The target is the S1 motif domain of exosome complex component Rrp4 from Thermoplasma volcanium: GDKVIGKIIEVGPSTWTVDINSPYFAMLHMNDTPWRISSGDLKRYLNSGDYVYAKIMSVNEIKESWLTLK

The starting binder is a nanobody: QVQLVESGGGLVQAGGSLRLSCAASGFTVSERIMAWYRQAPGKQRELVAAIGSPGHLFYADFVKGRFTISRGNAKNTVYLQMNSLSVEDTAVYYCATTPTFVISFRSMYWGQGTQVTVSS

Predicted starting complex, target first:
Amino acid sequence: GDKVIGKIIEVGPSTWTVDINSPYFAMLHMNDTPWRISSGDLKRYLNSGDYVYAKIMSVNEIKESWLTLK
Amino acid sequence: QVQLVESGGGLVQAGGSLRLSCAASGFTVSERIMAWYRQAPGKQRELVAAIGSPGHLFYADFVKGRFTISRGNAKNTVYLQMNSLSVEDTAVYYCATTPTFVISFRSMYWGQGTQVTVSS
Repeated sequence: GDKVIGKIIEVGPSTWTVDINSPYFAMLHMNDTPWRISSGDLKRYLNSGDYVYAKIMSVNEIKESWLTLK
Repeated sequence: QVQLVESGGGLVQAGGSLRLSCAASGFTVSERIMAWYRQAPGKQRELVAAIGSPGHLFYADFVKGRFTISRGNAKNTVYLQMNSLSVEDTAVYYCATTPTFVISFRSMYWGQGTQVTVSS
């Protein structure tokens, strides 16, 4: 769990894609936030160009980092 | 009450250096995310650098290697050392903070800004 500052680069229906200055994607799922968010409503909370201070929760086999705001 | 007061701006020749200061009151700078933003005339305010708690650093691509964000905890102050300045760095520079994990224009508390003007 190291902490990183990442930039929101894409807003999907249930996940954000986050640039953490790594060659691989980072992902933030709406359920890993302190907010209660309906699918499709992610833009109201974090939009492209916003930055977040997040913890790396896991890194999968294809080296995607999964983040949490909890 | 959160207050942020920027200082250290001014006129400098291209290639020169400036050190911006942000004196904070109402909170402890080492316990929060601190950031510098800038806004050039006719452009949107953009993140320049941020320092997290306990101290992860972020720099925008355009400032890598030239600027350094740091804290002076004894003076509850955040600094931006700016070296190798160019005309494109001309802007009002704003100190900002958030009590949360979101670093965005909508979520930040802002200082008044300090003008940096780089002449060629």

The site comprises target strand residues K3, I5, D50, Y51, V52 and Y53, and loop residues W35, L46 and L69. Numbering runs sequentially along each chain, not by an antibody scheme. All structures and outcomes here come from computation, not experiment. Each variant is compared with the parent sequence, the best design up to that point.

In CDR2, the backbone of binder S53 hydrogen-bonds to target Y53. What does S53->W do?

Result: The variant ranks lower, and serine stays. The complex cannot be modelled reliably, so crowding by the large indole ring is only a possible explanation.

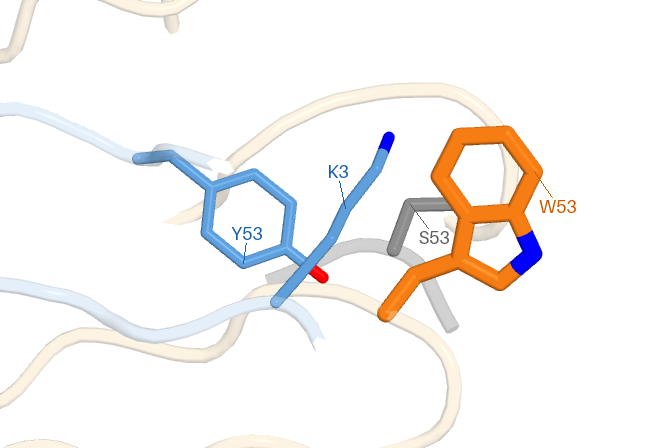
S53->W, with the old side chain in gray, the new one in orange, and target K3 and Y53 in blue. Dashes in these pictures mark polar contacts in a single prediction; a bond that most other predictions lack is treated as absent in the text.

Binder S104, in CDR3, rests against target D50. How does S104->N fare?

Result: Predicted affinity increases, and N104 enters the parent sequence. Asparagine keeps the contact and adds a hydrogen bond to D50, probably because its amide reaches farther than the serine hydroxyl.

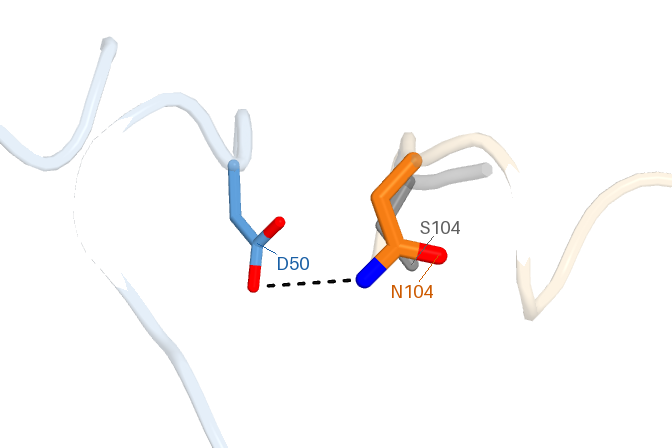
S104->N beside target D50.

Next door, binder I103 touches target I5 and Y51 and forms a backbone-to-backbone hydrogen bond with Y51. What follows from I103->V?

Result: Predicted affinity decreases sharply, and no dependable binding geometry emerges. Valine is just one carbon smaller, which suggests that this hydrophobic patch needs the full reach of isoleucine.

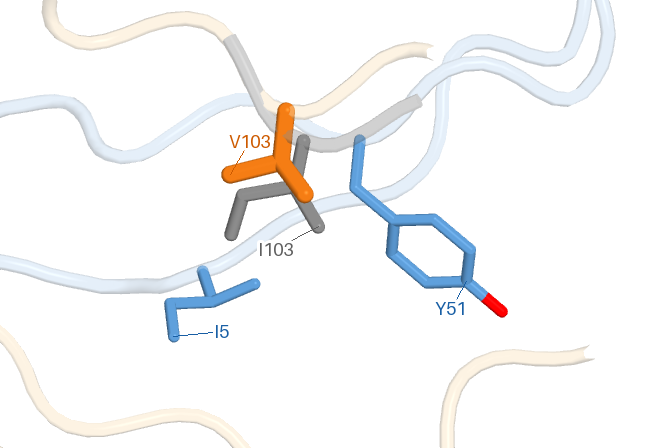
I103->V with target I5 and Y51.

In CDR1, binder I33 lies against target Y53. Would I33->Q help or hurt?

Result: It is expected to hurt badly, and the binder's placement becomes uncertain. A polar amide may be a poor substitute for hydrocarbon next to the tyrosine.

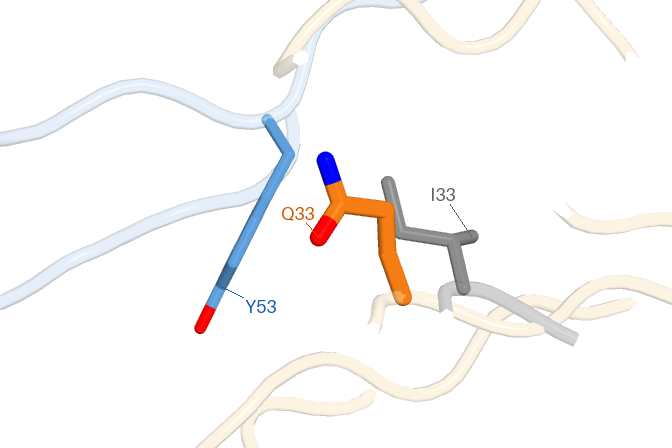
I33->Q near target Y53.

What if the same contact with target Y53 is given to leucine, through I33->L?

Result: This variant also ranks far lower, without a trustworthy structure, so I33 remains. Leucine matches isoleucine in size and nonpolar character, so the branching of the side chain seems to matter.

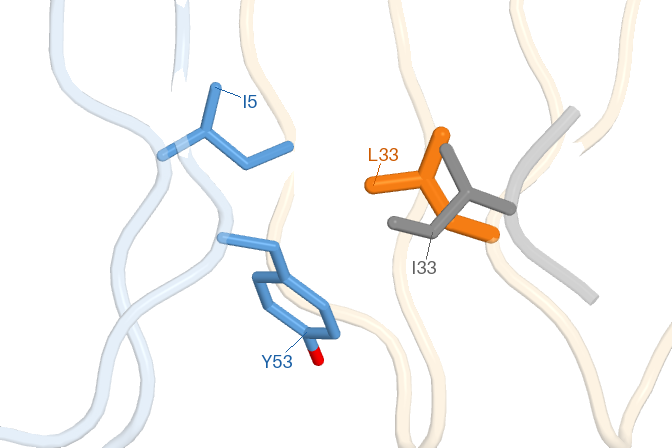
I33->L with target I5 and Y53.

Binder A50, in CDR2, only grazes target I5. What is the effect of A50->W?

Result: The mutation is predicted to diminish binding greatly and is dropped. Its contacts cannot be assigned with confidence, but the space around alanine may be too tight for tryptophan.

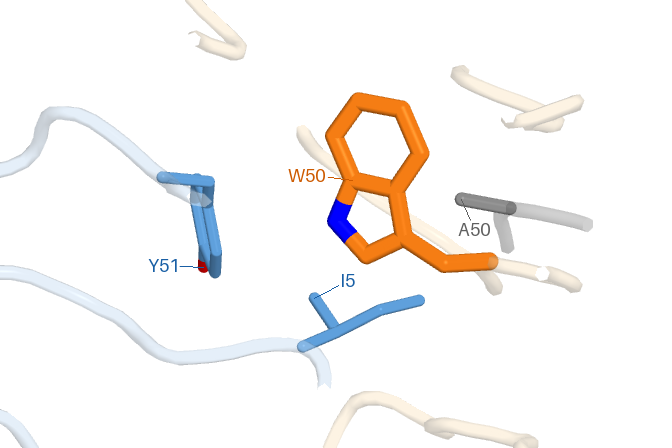
A50->W with target I5 and Y51.

Binder P54, also in CDR2, makes marginal contact with target Y53. How does P54->D compare?

Result: Predicted affinity increases greatly, and D54 is carried forward. It hydrogen-bonds to Y53 through both backbone and side chain. Nearby, binder H56 trades its packing against target K3 and Y53 for contact with I5 and a hydrogen bond to the I5 backbone. The gain plausibly arises because aspartate offers a backbone NH and a polar side chain, both absent in proline.

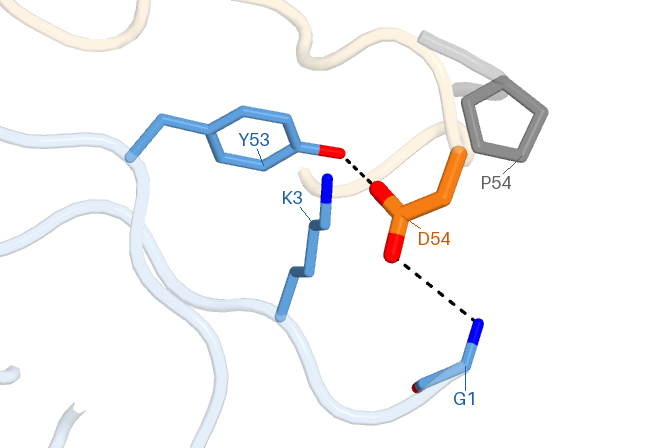
P54->D with target G1, K3 and Y53.

Binder H56 now sits against target V4 and I5 and hydrogen-bonds to the backbones of K3 and I5. What happens with H56->D?

Result: The variant ranks higher and becomes the parent sequence. D56 contacts target K3 and Y53 and hydrogen-bonds to Y53, while binder D54 gains a salt bridge to K3. Target Y53 loses its hydrogen bonds with the binder's S53 backbone and D54 side chain, and binder I103 leaves target I5. Placing acidic groups beside the positive lysine appears to outweigh those losses.

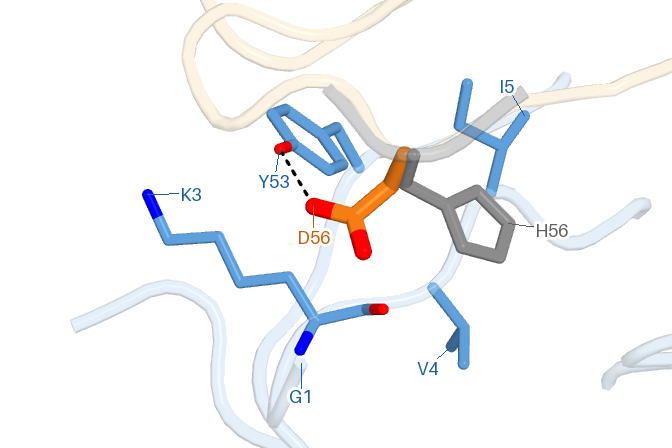
H56->D with target K3, V4, I5 and Y53.

In CDR3, binder F101 touches target P34, W35, Y53 and L69, and its backbone pairs with that of Y53. Where does F101->L rank?

Result: It ranks higher, and L101 is kept. Leucine preserves the backbone bond and the contacts with Y53 and L69 but gives up P34 and W35. The contacts alone do not explain the gain, though a smaller side chain may settle more easily.

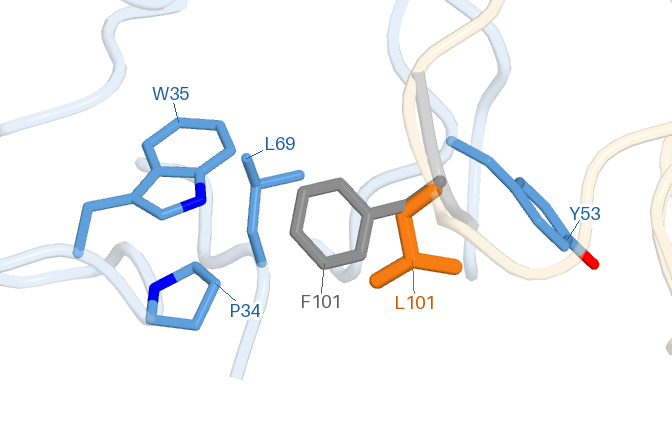
F101->L among target P34, W35, Y53 and L69.

Binder I51, in CDR2, has little contact with the target beyond brushing I5. Does I51->P make a difference?

Result: Predicted affinity decreases steeply, leaving no credible model of the complex, and I51 stays. Proline restricts the backbone and removes its NH, so it may distort the strand leading into the binder's loop.

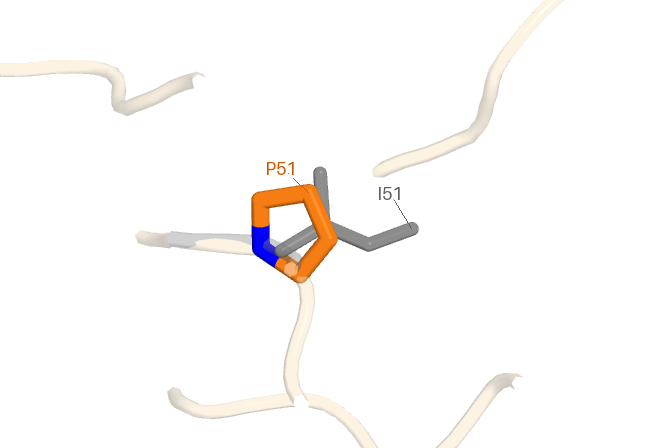
I51->P, with no target residue near enough to be drawn.

Binder D54 contacts target K3, forms a salt bridge with it, and hydrogen-bonds through its backbone to target Y53. What comes of D54->V?

Result: The mutation is expected to hurt, so aspartate is retained. Only the backbone bond survives, suggesting that the negative charge contributes something beyond the mere removal of proline.

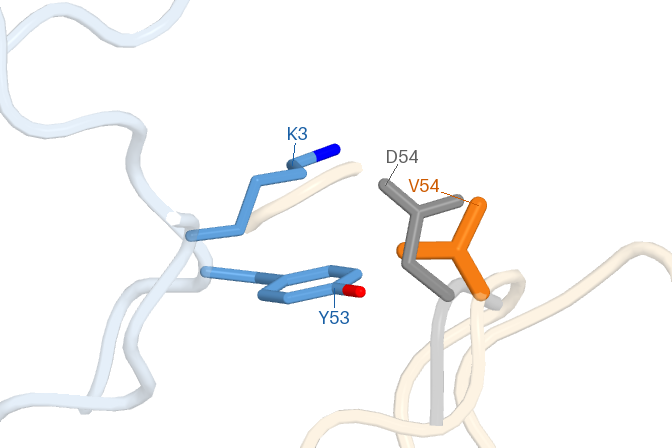
D54->V with target K3 and Y53.

Binder V102, in CDR3, nestles against target W35 and L46. How does the interface respond to V102->R?

Result: The variant ranks far lower and is set aside. Arginine keeps both contacts and even adds a hydrogen bond to the backbone of target Y45, so lost contacts are no explanation. The cost may lie in holding a long, charged side chain against a hydrophobic surface.

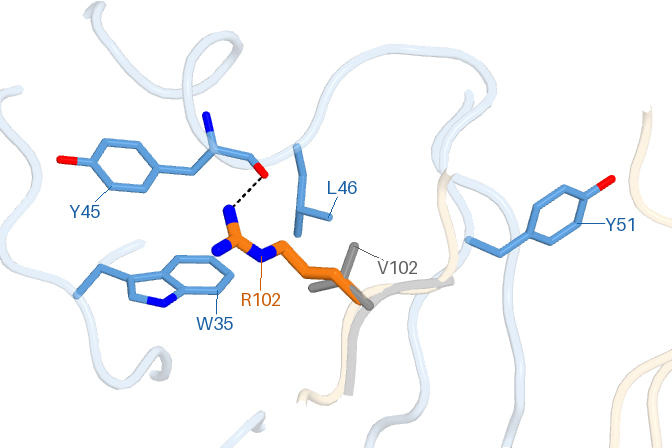
V102->R with target W35, Y45, L46 and Y51.

Binder L101 meets target Y53 and L69 with its side chain and bonds to Y53 with its backbone. What does L101->G change?

Result: Predicted affinity decreases markedly. The backbone bond persists, but the packing disappears, and binder D54 loses its hold on target K3. Binder I33 gains contact with target I5, binder I103 gains target V52, and binder S53 bonds again to target Y53. These apparently cannot make up for the missing side chain and salt bridge.

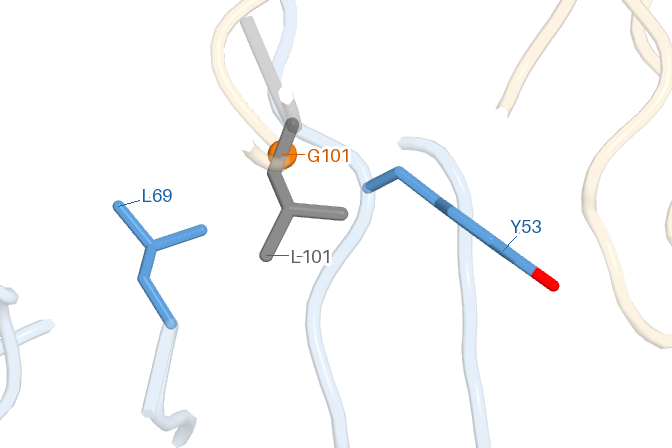
L101->G with target Y53 and L69.

And what of L101->W, which puts a larger side chain where leucine meets target Y53 and L69?

Result: This too is predicted to diminish binding strongly, so leucine stays. Tryptophan keeps the backbone bond and touches target P34 and L69, but no longer packs against Y53. With leucine ahead of glycine, phenylalanine and tryptophan, a medium-sized hydrophobic residue seems to fit best.

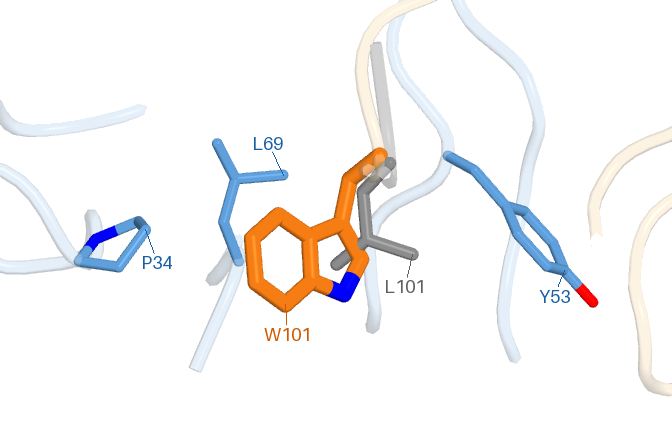
L101->W with target P34, Y53 and L69.

Back in CDR2, binder D56 touches target K3 and Y53 and hydrogen-bonds to the latter. How does D56->Y perform?

Result: It ranks far below the parent sequence. Tyrosine lies against target V4 and I5 instead. Binder I103 regains target I5, but binder D54 loses its contact and salt bridge with target K3. Disruption of the polar network around K3 and Y53 is the likely cause.

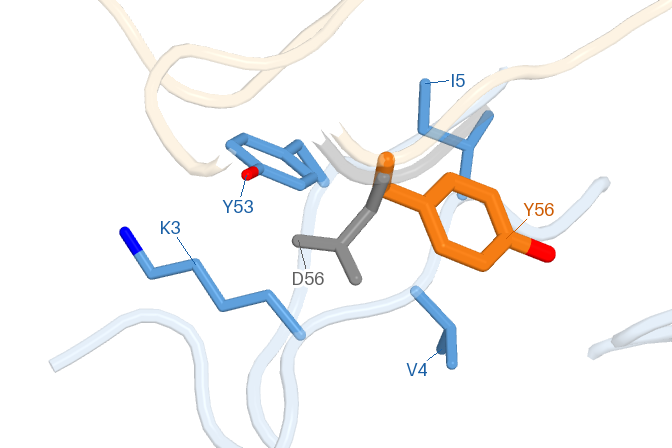
D56->Y with target K3, V4, I5 and Y53.

In the parent sequence, binder I103 leans on target Y51 and pairs with its backbone. What is the outcome of I103->K?

Result: The mutation is expected to hurt severely, and the bound arrangement is unresolved. Isoleucine stays. Taken with the valine variant, this suggests that the position needs both nonpolar character and sufficient size.

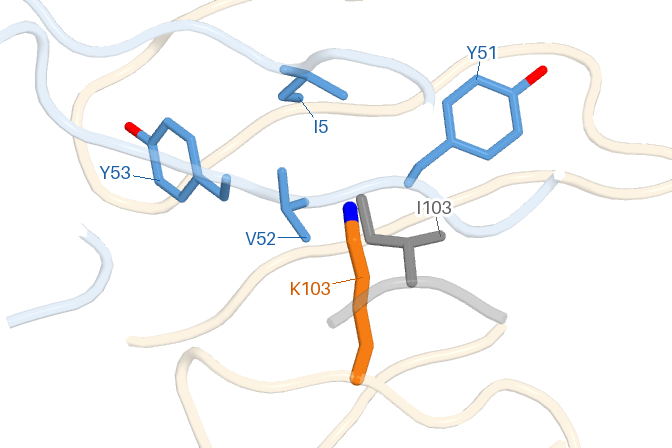
I103->K laid onto the parent sequence's pose, with target I5, Y51, V52 and Y53.

What happens when D56->V replaces the binder aspartate that touches target K3 and hydrogen-bonds to Y53?

Result: Predicted affinity decreases, and D56 remains. Valine contacts target K3, V4, I5 and Y53 but makes no hydrogen bond. Binder I103 regains target I5, while binder D54 packs less closely with K3 yet keeps its salt bridge. The lost hydrogen bond may explain the decline, and the surviving bridge may be why valine costs less than tyrosine.

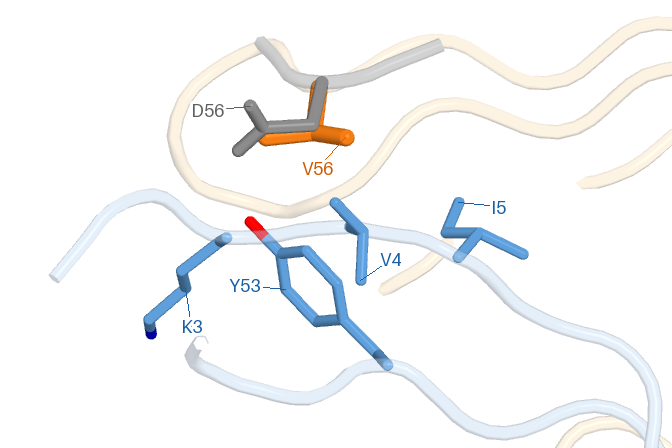
D56->V with target K3, V4, I5 and Y53.

The best design in the series carries P54->D, H56->D, F101->L and S104->N, ranks far higher than the start, and has a confidently predicted interface: QVQLVESGGGLVQAGGSLRLSCAASGFTVSERIMAWYRQAPGKQRELVAAIGSDGDLFYADFVKGRFTISRGNAKNTVYLQMNSLSVEDTAVYYCATTPTLVINFRSMYWGQGTQVTVSS

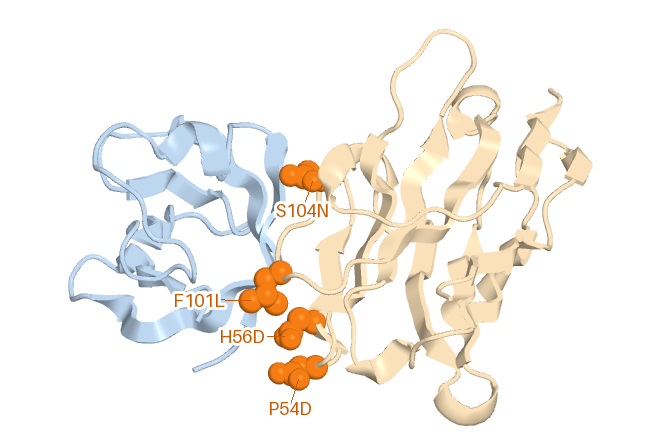
The final complex, with the target in pale blue, the binder in pale orange, and side chains that differ from the start as orange spheres.

Against this target, the predictions favor a CDR3 that pairs its backbone with target Y51 and Y53 and presents well-fitted aliphatic side chains: leucine at 101 against target Y53 and L69, valine at 102 against W35 and L46, and isoleucine at 103 against Y51. In CDR1, they favor isoleucine at 33 against target Y53. Binder L47 and F58 add packing on target Y51, though neither is varied here.

Around this core, the preferred partners are polar. Aspartates at binder positions 54 and 56 engage target K3 and Y53, and asparagine at 104 hydrogen-bonds to target D50, alongside a salt bridge from the unchanged binder R106.

On the binder, the predictions disfavor tryptophan at 50, 53 or 101, glycine at 101, proline at 51, long positive side chains at 102 or 103, and hydrophobic replacements for either aspartate. Even conservative substitutions for the isoleucines at 33 and 103 are expected to be costly.